Nanobody replacements against a Myxococcia phosphopantetheine-binding protein

An isoleucine near the start of a helix is the landmark of this site on the phosphopantetheine-binding protein from Myxococcia. A serine and an asparagine precede it, arginines and histidines lie to one side, and a hydrophobic patch bordered by glutamates lies to the other. The binding effects described here come from computed structures and predictions, with nothing measured.

Target, possibly one domain of the protein: MDEQTIFEAIRRNVLALVPEIPAEQIALDCTLSDLGLNSIDRAEVIVLVMEQLAVSVPVHEFHRGNTIATLVEVIRRYT

Starting nanobody: QVQLVESGGGLVQAGGSLRLSCAASGRTISNLIMAWFRQAPGKEREFVAAVDLFGDTDYADSVKGRFTISRDNAKNTVFLQMNSLKPEDTAVYYCAALEFIFSGGRVRLTRYWGQGTQVTVSS

Numbering is sequential along each chain, not by an antibody scheme. The binder starts with framework residues Phe37 and Phe47 against target Ile40, CDR2 at the basic side and CDR3 over the hydrophobic patch. Each step is compared with the incumbent, the best design up to that point.

1. With alanine in place of Ile33 in CDR1, the binder is predicted to bind much worse. The isoleucine only grazes target Ser39, Ile40 and Ala43, yet the variant has no reliable docked position. Such light contacts don't explain the loss, though the side chain may support the neighbouring binder loops. Ile33 stays.

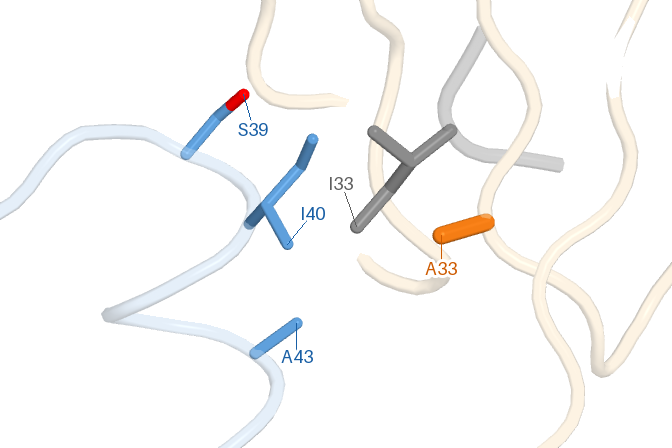
Alanine in place of Ile33 near target Ser39, Ile40 and Ala43, with the old side chain gray, the new one orange and the target's residues blue. Dashes in these pictures mark polar contacts in a single prediction; some don't hold up in repeat predictions, and the text doesn't count them.

2. Lysine in place of Thr57 in CDR2 has an essentially neutral influence on predicted binding. The threonine hydrogen-bonds to target Arg64 through its backbone, while the lysine only brushes that residue. This suggests the bond is dispensable here, and the incumbent is unchanged.

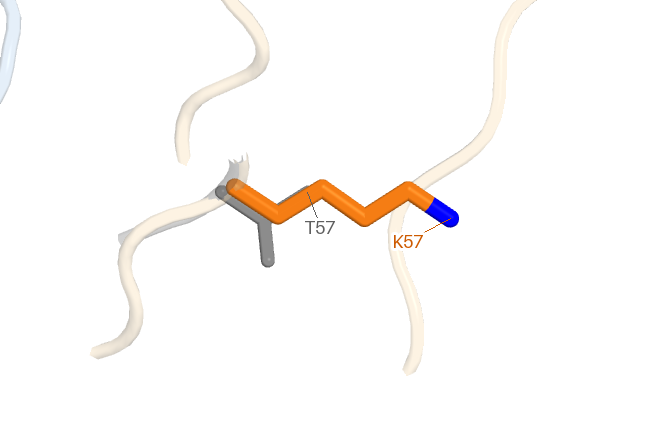
Lysine in place of Thr57, with no target residue close enough to be drawn.

3. Relative to the incumbent, tyrosine in place of Val107 with glutamine in place of Leu109 makes the predicted interaction much weaker. These CDR3 residues cover the target helix, the valine on Val47 and Met50 and the leucine on Ala43, Glu44 and Val47. The variant cannot be placed with confidence. Extra bulk at 107 or polarity at 109 could spoil that largely hydrophobic fit, but the effects can't be separated, and both replacements are dropped.

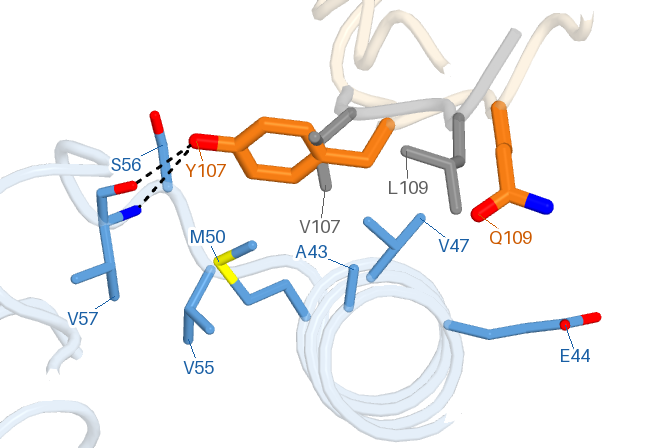
Tyrosine in place of Val107 and glutamine in place of Leu109, with target Ala43, Glu44, Val47, Met50 and Val55 to Val57.

4. If valine goes in place of Ala35 in CDR1, the binder is expected to bind far worse. The alanine sits just within reach of target Ile40, and with valine the binding mode becomes uncertain. There may be no room for a branched side chain here, so alanine is retained.

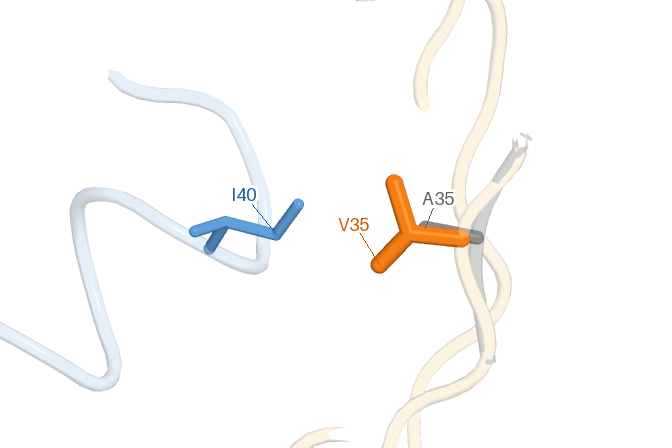
Valine in place of Ala35 beside target Ile40, with the variant laid onto the earlier design's pose.

5. Leucine in place of Phe100 in CDR3 disfavors binding in the model. The ring rests on target Ala43, Val47 and Val59, whereas the leucine variant yields no dependable complex. Leucine is hydrophobic too, so the difficulty is plausibly its shape. The incumbent stands.

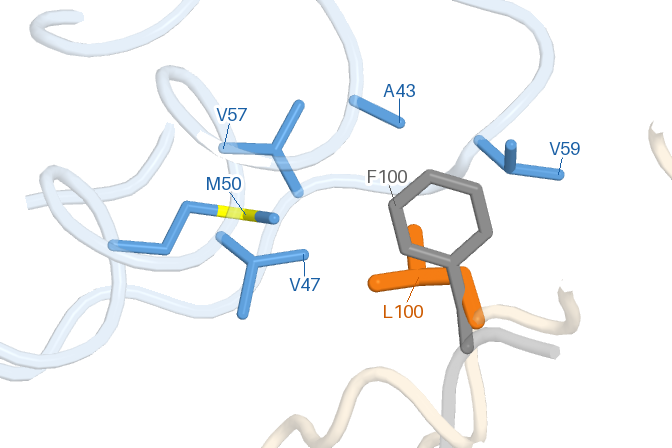
Leucine in place of Phe100, with target Ala43, Val47, Met50, Val57 and Val59.

6. Phenylalanine in place of Leu98 with histidine in place of Arg106, both in CDR3, makes the predicted interaction much stronger. Position 98 still lies against target Ile40, now with a broader surface. At 106, a salt bridge to target Glu51 gives way to a hydrogen bond and packing with the same residue. Binder Val107 also gains packing and a backbone hydrogen bond to Glu51, while Leu109 leaves target Val47. The loop seems to settle closer to the glutamate, but neither replacement can take the credit alone. Both enter the incumbent.

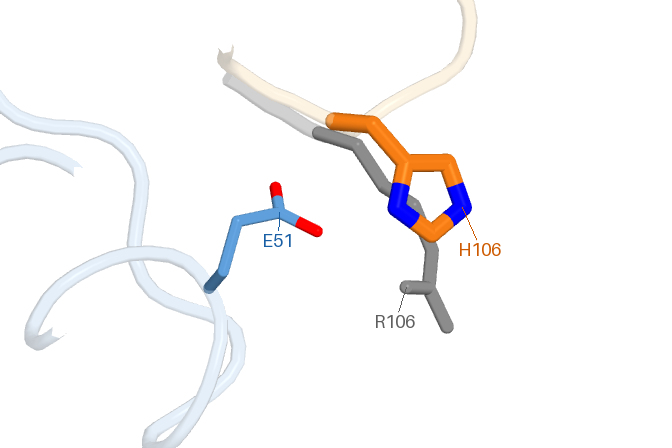
Histidine in place of Arg106 beside target Glu51.

7. With leucine in place of Phe102 in CDR3, the binder should bind much worse, by prediction. The ring lies on target Met50 and Val59, but leucine merely skims Ser56. Binder His106 and Val107 also lose their packing on Glu51, and the Val107 backbone bond goes. The large ring probably anchors this stretch of loop, and it stays.

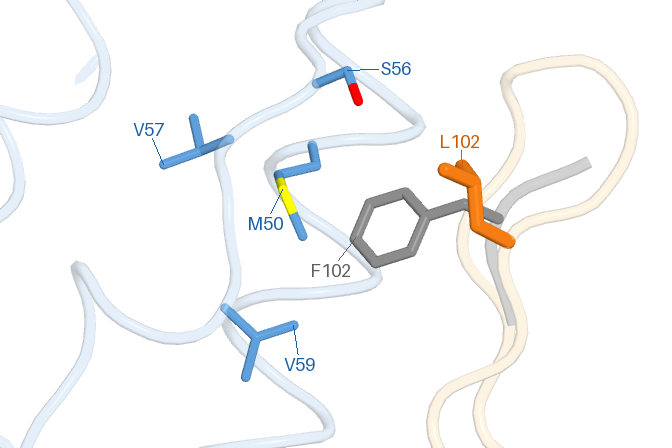
Leucine in place of Phe102, with target Met50, Ser56, Val57 and Val59.

8. Valine in place of Ile33 strongly disfavors computed binding. The isoleucine still has only glancing contact with target Ser39, Ile40 and Ala43, yet removing one carbon leaves no trustworthy docked arrangement. As with alanine, a supporting role is a reasonable guess, and the replacement is discarded.

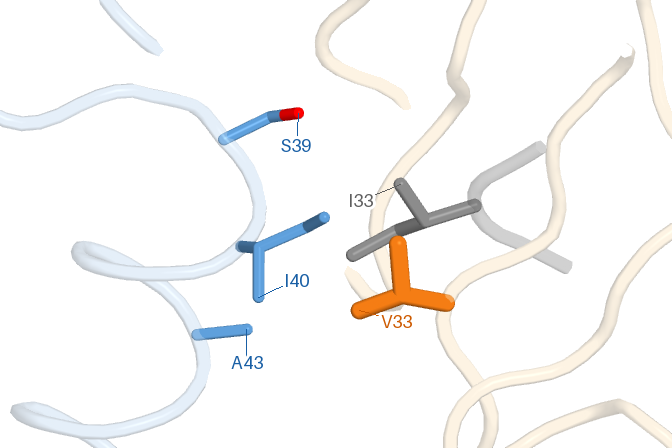
Valine in place of Ile33, with target Ser39, Ile40 and Ala43.

9. Compared with the incumbent, asparagine in place of Phe102 with methionine in place of Leu109 makes the modelled interaction far weaker. Asparagine trades packing on target Met50 and Val59 for a hydrogen bond to Ser56, and methionine lies on Glu44 where leucine lay on Ala43. Binder His106 lets go of Glu51, and Val107 loses its backbone bond there. This resembles step 7, although the methionine may share the blame. Neither is kept.

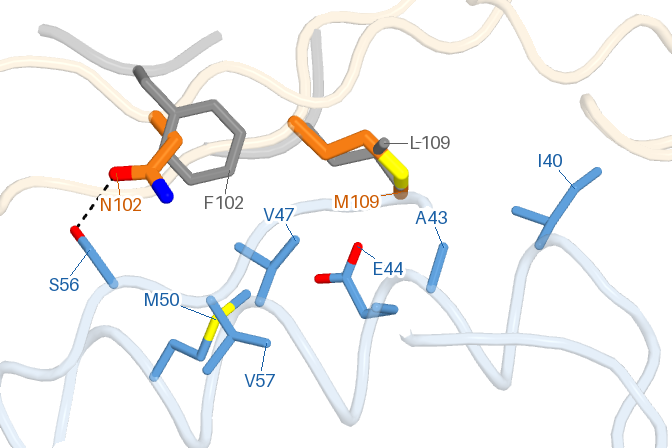
Asparagine in place of Phe102 and methionine in place of Leu109, with target Ile40, Ala43, Glu44, Val47, Met50, Ser56 and Val57.

10. If serine goes in place of Leu109, the binder is predicted to bind much worse. Leucine rests on target Ala43, while the small, polar serine finds no lasting partner. Binder Phe54 leaves His60 and His63, and Phe100 leaves Val59. Fresh contacts form, from binder Ile33, Phe100 and Phe102 to target Ile40, Glu44 and Val55 respectively, but don't compensate. Leucine seems to help seat the whole binder, and it remains.

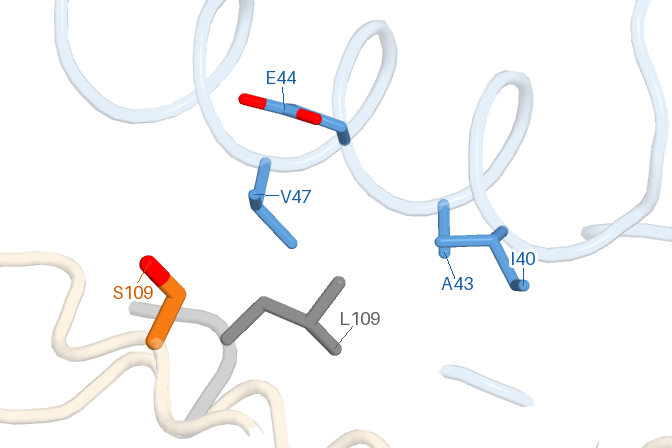
Serine in place of Leu109, with target Ile40, Ala43, Glu44 and Val47.

11. Isoleucine in place of Phe100 favors binding in the model. It keeps target Val47 and Val59 and gives up Ala43. Binder Phe102 additionally reaches Ser56, while Asp58 loses its hydrogen bond to the Ser39 side chain. Branching close to the backbone may suit this spot better than leucine's shape, though leucine was tried in an earlier background. Ile100 is carried forward.

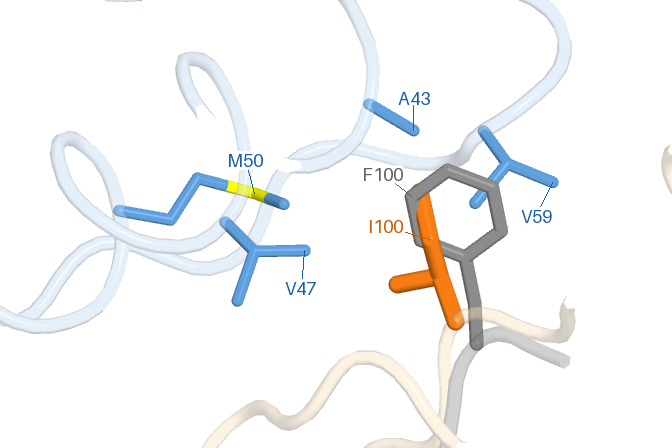
Isoleucine in place of Phe100, with target Ala43, Val47, Met50 and Val59.

12. Against this incumbent, valine in place of Ile33 makes the predicted interaction much weaker. The isoleucine now sits against target Ser39, whereas valine only brushes Ser39 and Ile40. Binder Asp58 regains its bond to Ser39 and Leu109 returns to Val47, so the contacts hardly account for so large a drop. The full length of isoleucine appears to matter, and it is retained.

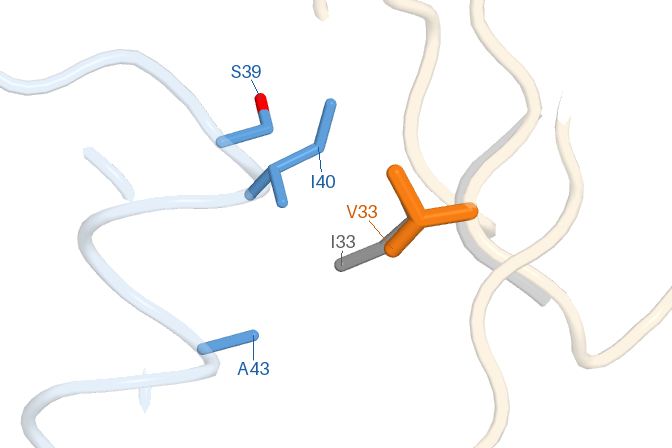
Valine in place of Ile33, shown with target Ser39, Ile40 and Ala43.

13. With tyrosine in place of Phe98, the binder is expected to bind about equally well. Either ring lies against target Ile40, and binder Leu109 picks up Val47 in the variant. The hydroxyl makes no hydrogen bond to the target and seems merely tolerated. Phe98 stays.

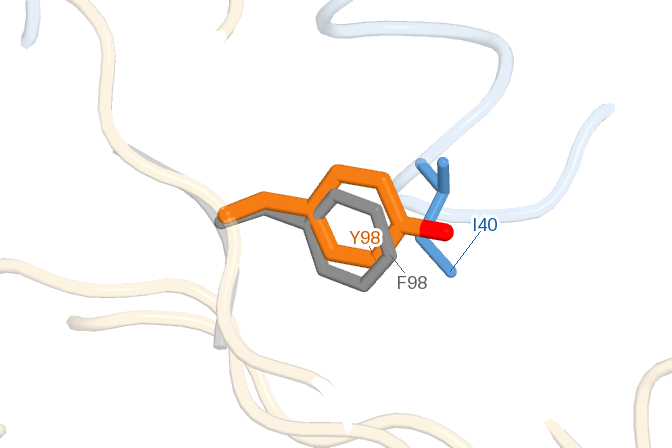
Tyrosine in place of Phe98 beside target Ile40.

14. Histidine in place of Phe54 in CDR2 favors predicted binding. It preserves the packing on target His60 and His63 and adds hydrogen bonds to His63 and to the backbone of His60 and Phe62. An imidazole offers a flat ring with polar nitrogens, which likely satisfies groups that phenylalanine could only cover. His54 joins the incumbent.

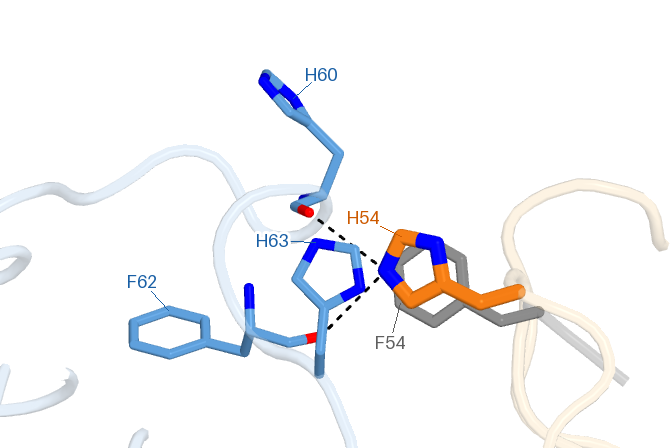
Histidine in place of Phe54, with target His60, Phe62 and His63.

15. Relative to the incumbent, tyrosine in place of Asp58 in CDR2 makes the computed interaction weaker. Aspartate forms salt bridges with target Arg42 and Arg64, bonds to the Ser39 backbone and rests on Asn38. Tyrosine hydrogen-bonds to the arginines and lies against Asn38, Ser39 and Arg64, but has no charge. Binder Asp52 steps in, pairing with Arg42 and touching Ser39, and Ile33 reaches Ile40, while His54 loses its bond to the His60 backbone. These gains apparently make up only part of the loss, so aspartate remains.

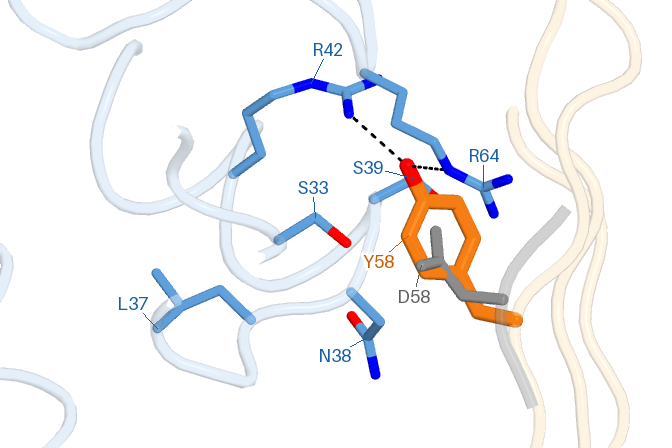
Tyrosine in place of Asp58, with target Ser33, Leu37, Asn38, Ser39, Arg42 and Arg64.

16. If glutamine goes in place of Asp58, the binder is predicted to bind far worse. It keeps target Asn38 and hydrogen-bonds to target Ser33, but abandons the arginines and the Ser39 backbone. Binder His54 also parts from His60, and Thr57 loses its bond to Arg64. Both neutral residues tried here do worse than aspartate, which points to the value of its charge. The incumbent holds.

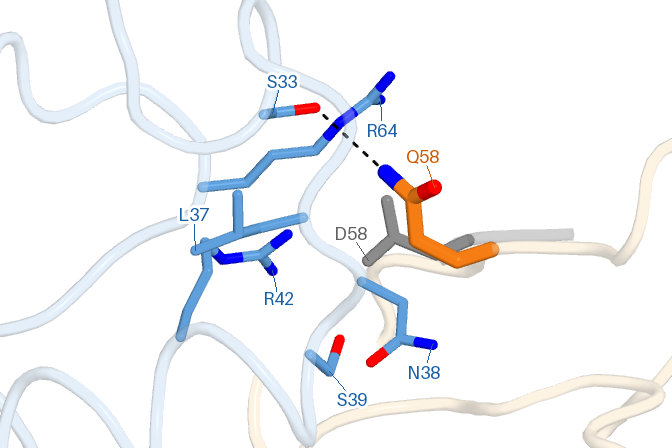
Glutamine in place of Asp58, with target Ser33, Leu37, Asn38, Ser39, Arg42 and Arg64.

The best design is the one from step 14, carrying His54, Phe98, Ile100 and His106. It is predicted to bind far better than the start, with a confidently modelled interface.

Final sequence: QVQLVESGGGLVQAGGSLRLSCAASGRTISNLIMAWFRQAPGKEREFVAAVDLHGDTDYADSVKGRFTISRDNAKNTVFLQMNSLKPEDTAVYYCAAFEIIFSGGHVRLTRYWGQGTQVTVSS

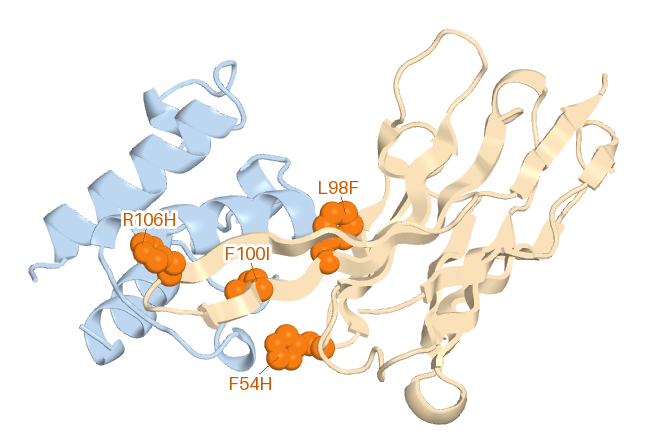
The final complex, with the target pale blue, the binder pale orange and the side chains that differ from the start as orange spheres.

On the hydrophobic side of this target, the predictions favor carefully shaped nonpolar side chains. Target Ile40 is surrounded by binder Phe37, Phe47 and Phe98, with tyrosine about as good at 98. The patch of Ala43, Val47, Met50 and Val59 takes Ile100, the large ring of Phe102, Val107 and Leu109. At its edge, binder His106, tested only alongside Phe98, meets Glu51, and Arg111 pairs with Glu44.

On the polar side, the predictions favor aspartate at binder position 58, facing target Arg42 and Arg64, and histidine at 54 to bond with the stretch from His60 to His63. They argue against removing the charge at 58, shortening Ile33, enlarging Ala35, putting leucine at 100, shrinking Phe102 or making 109 small and polar.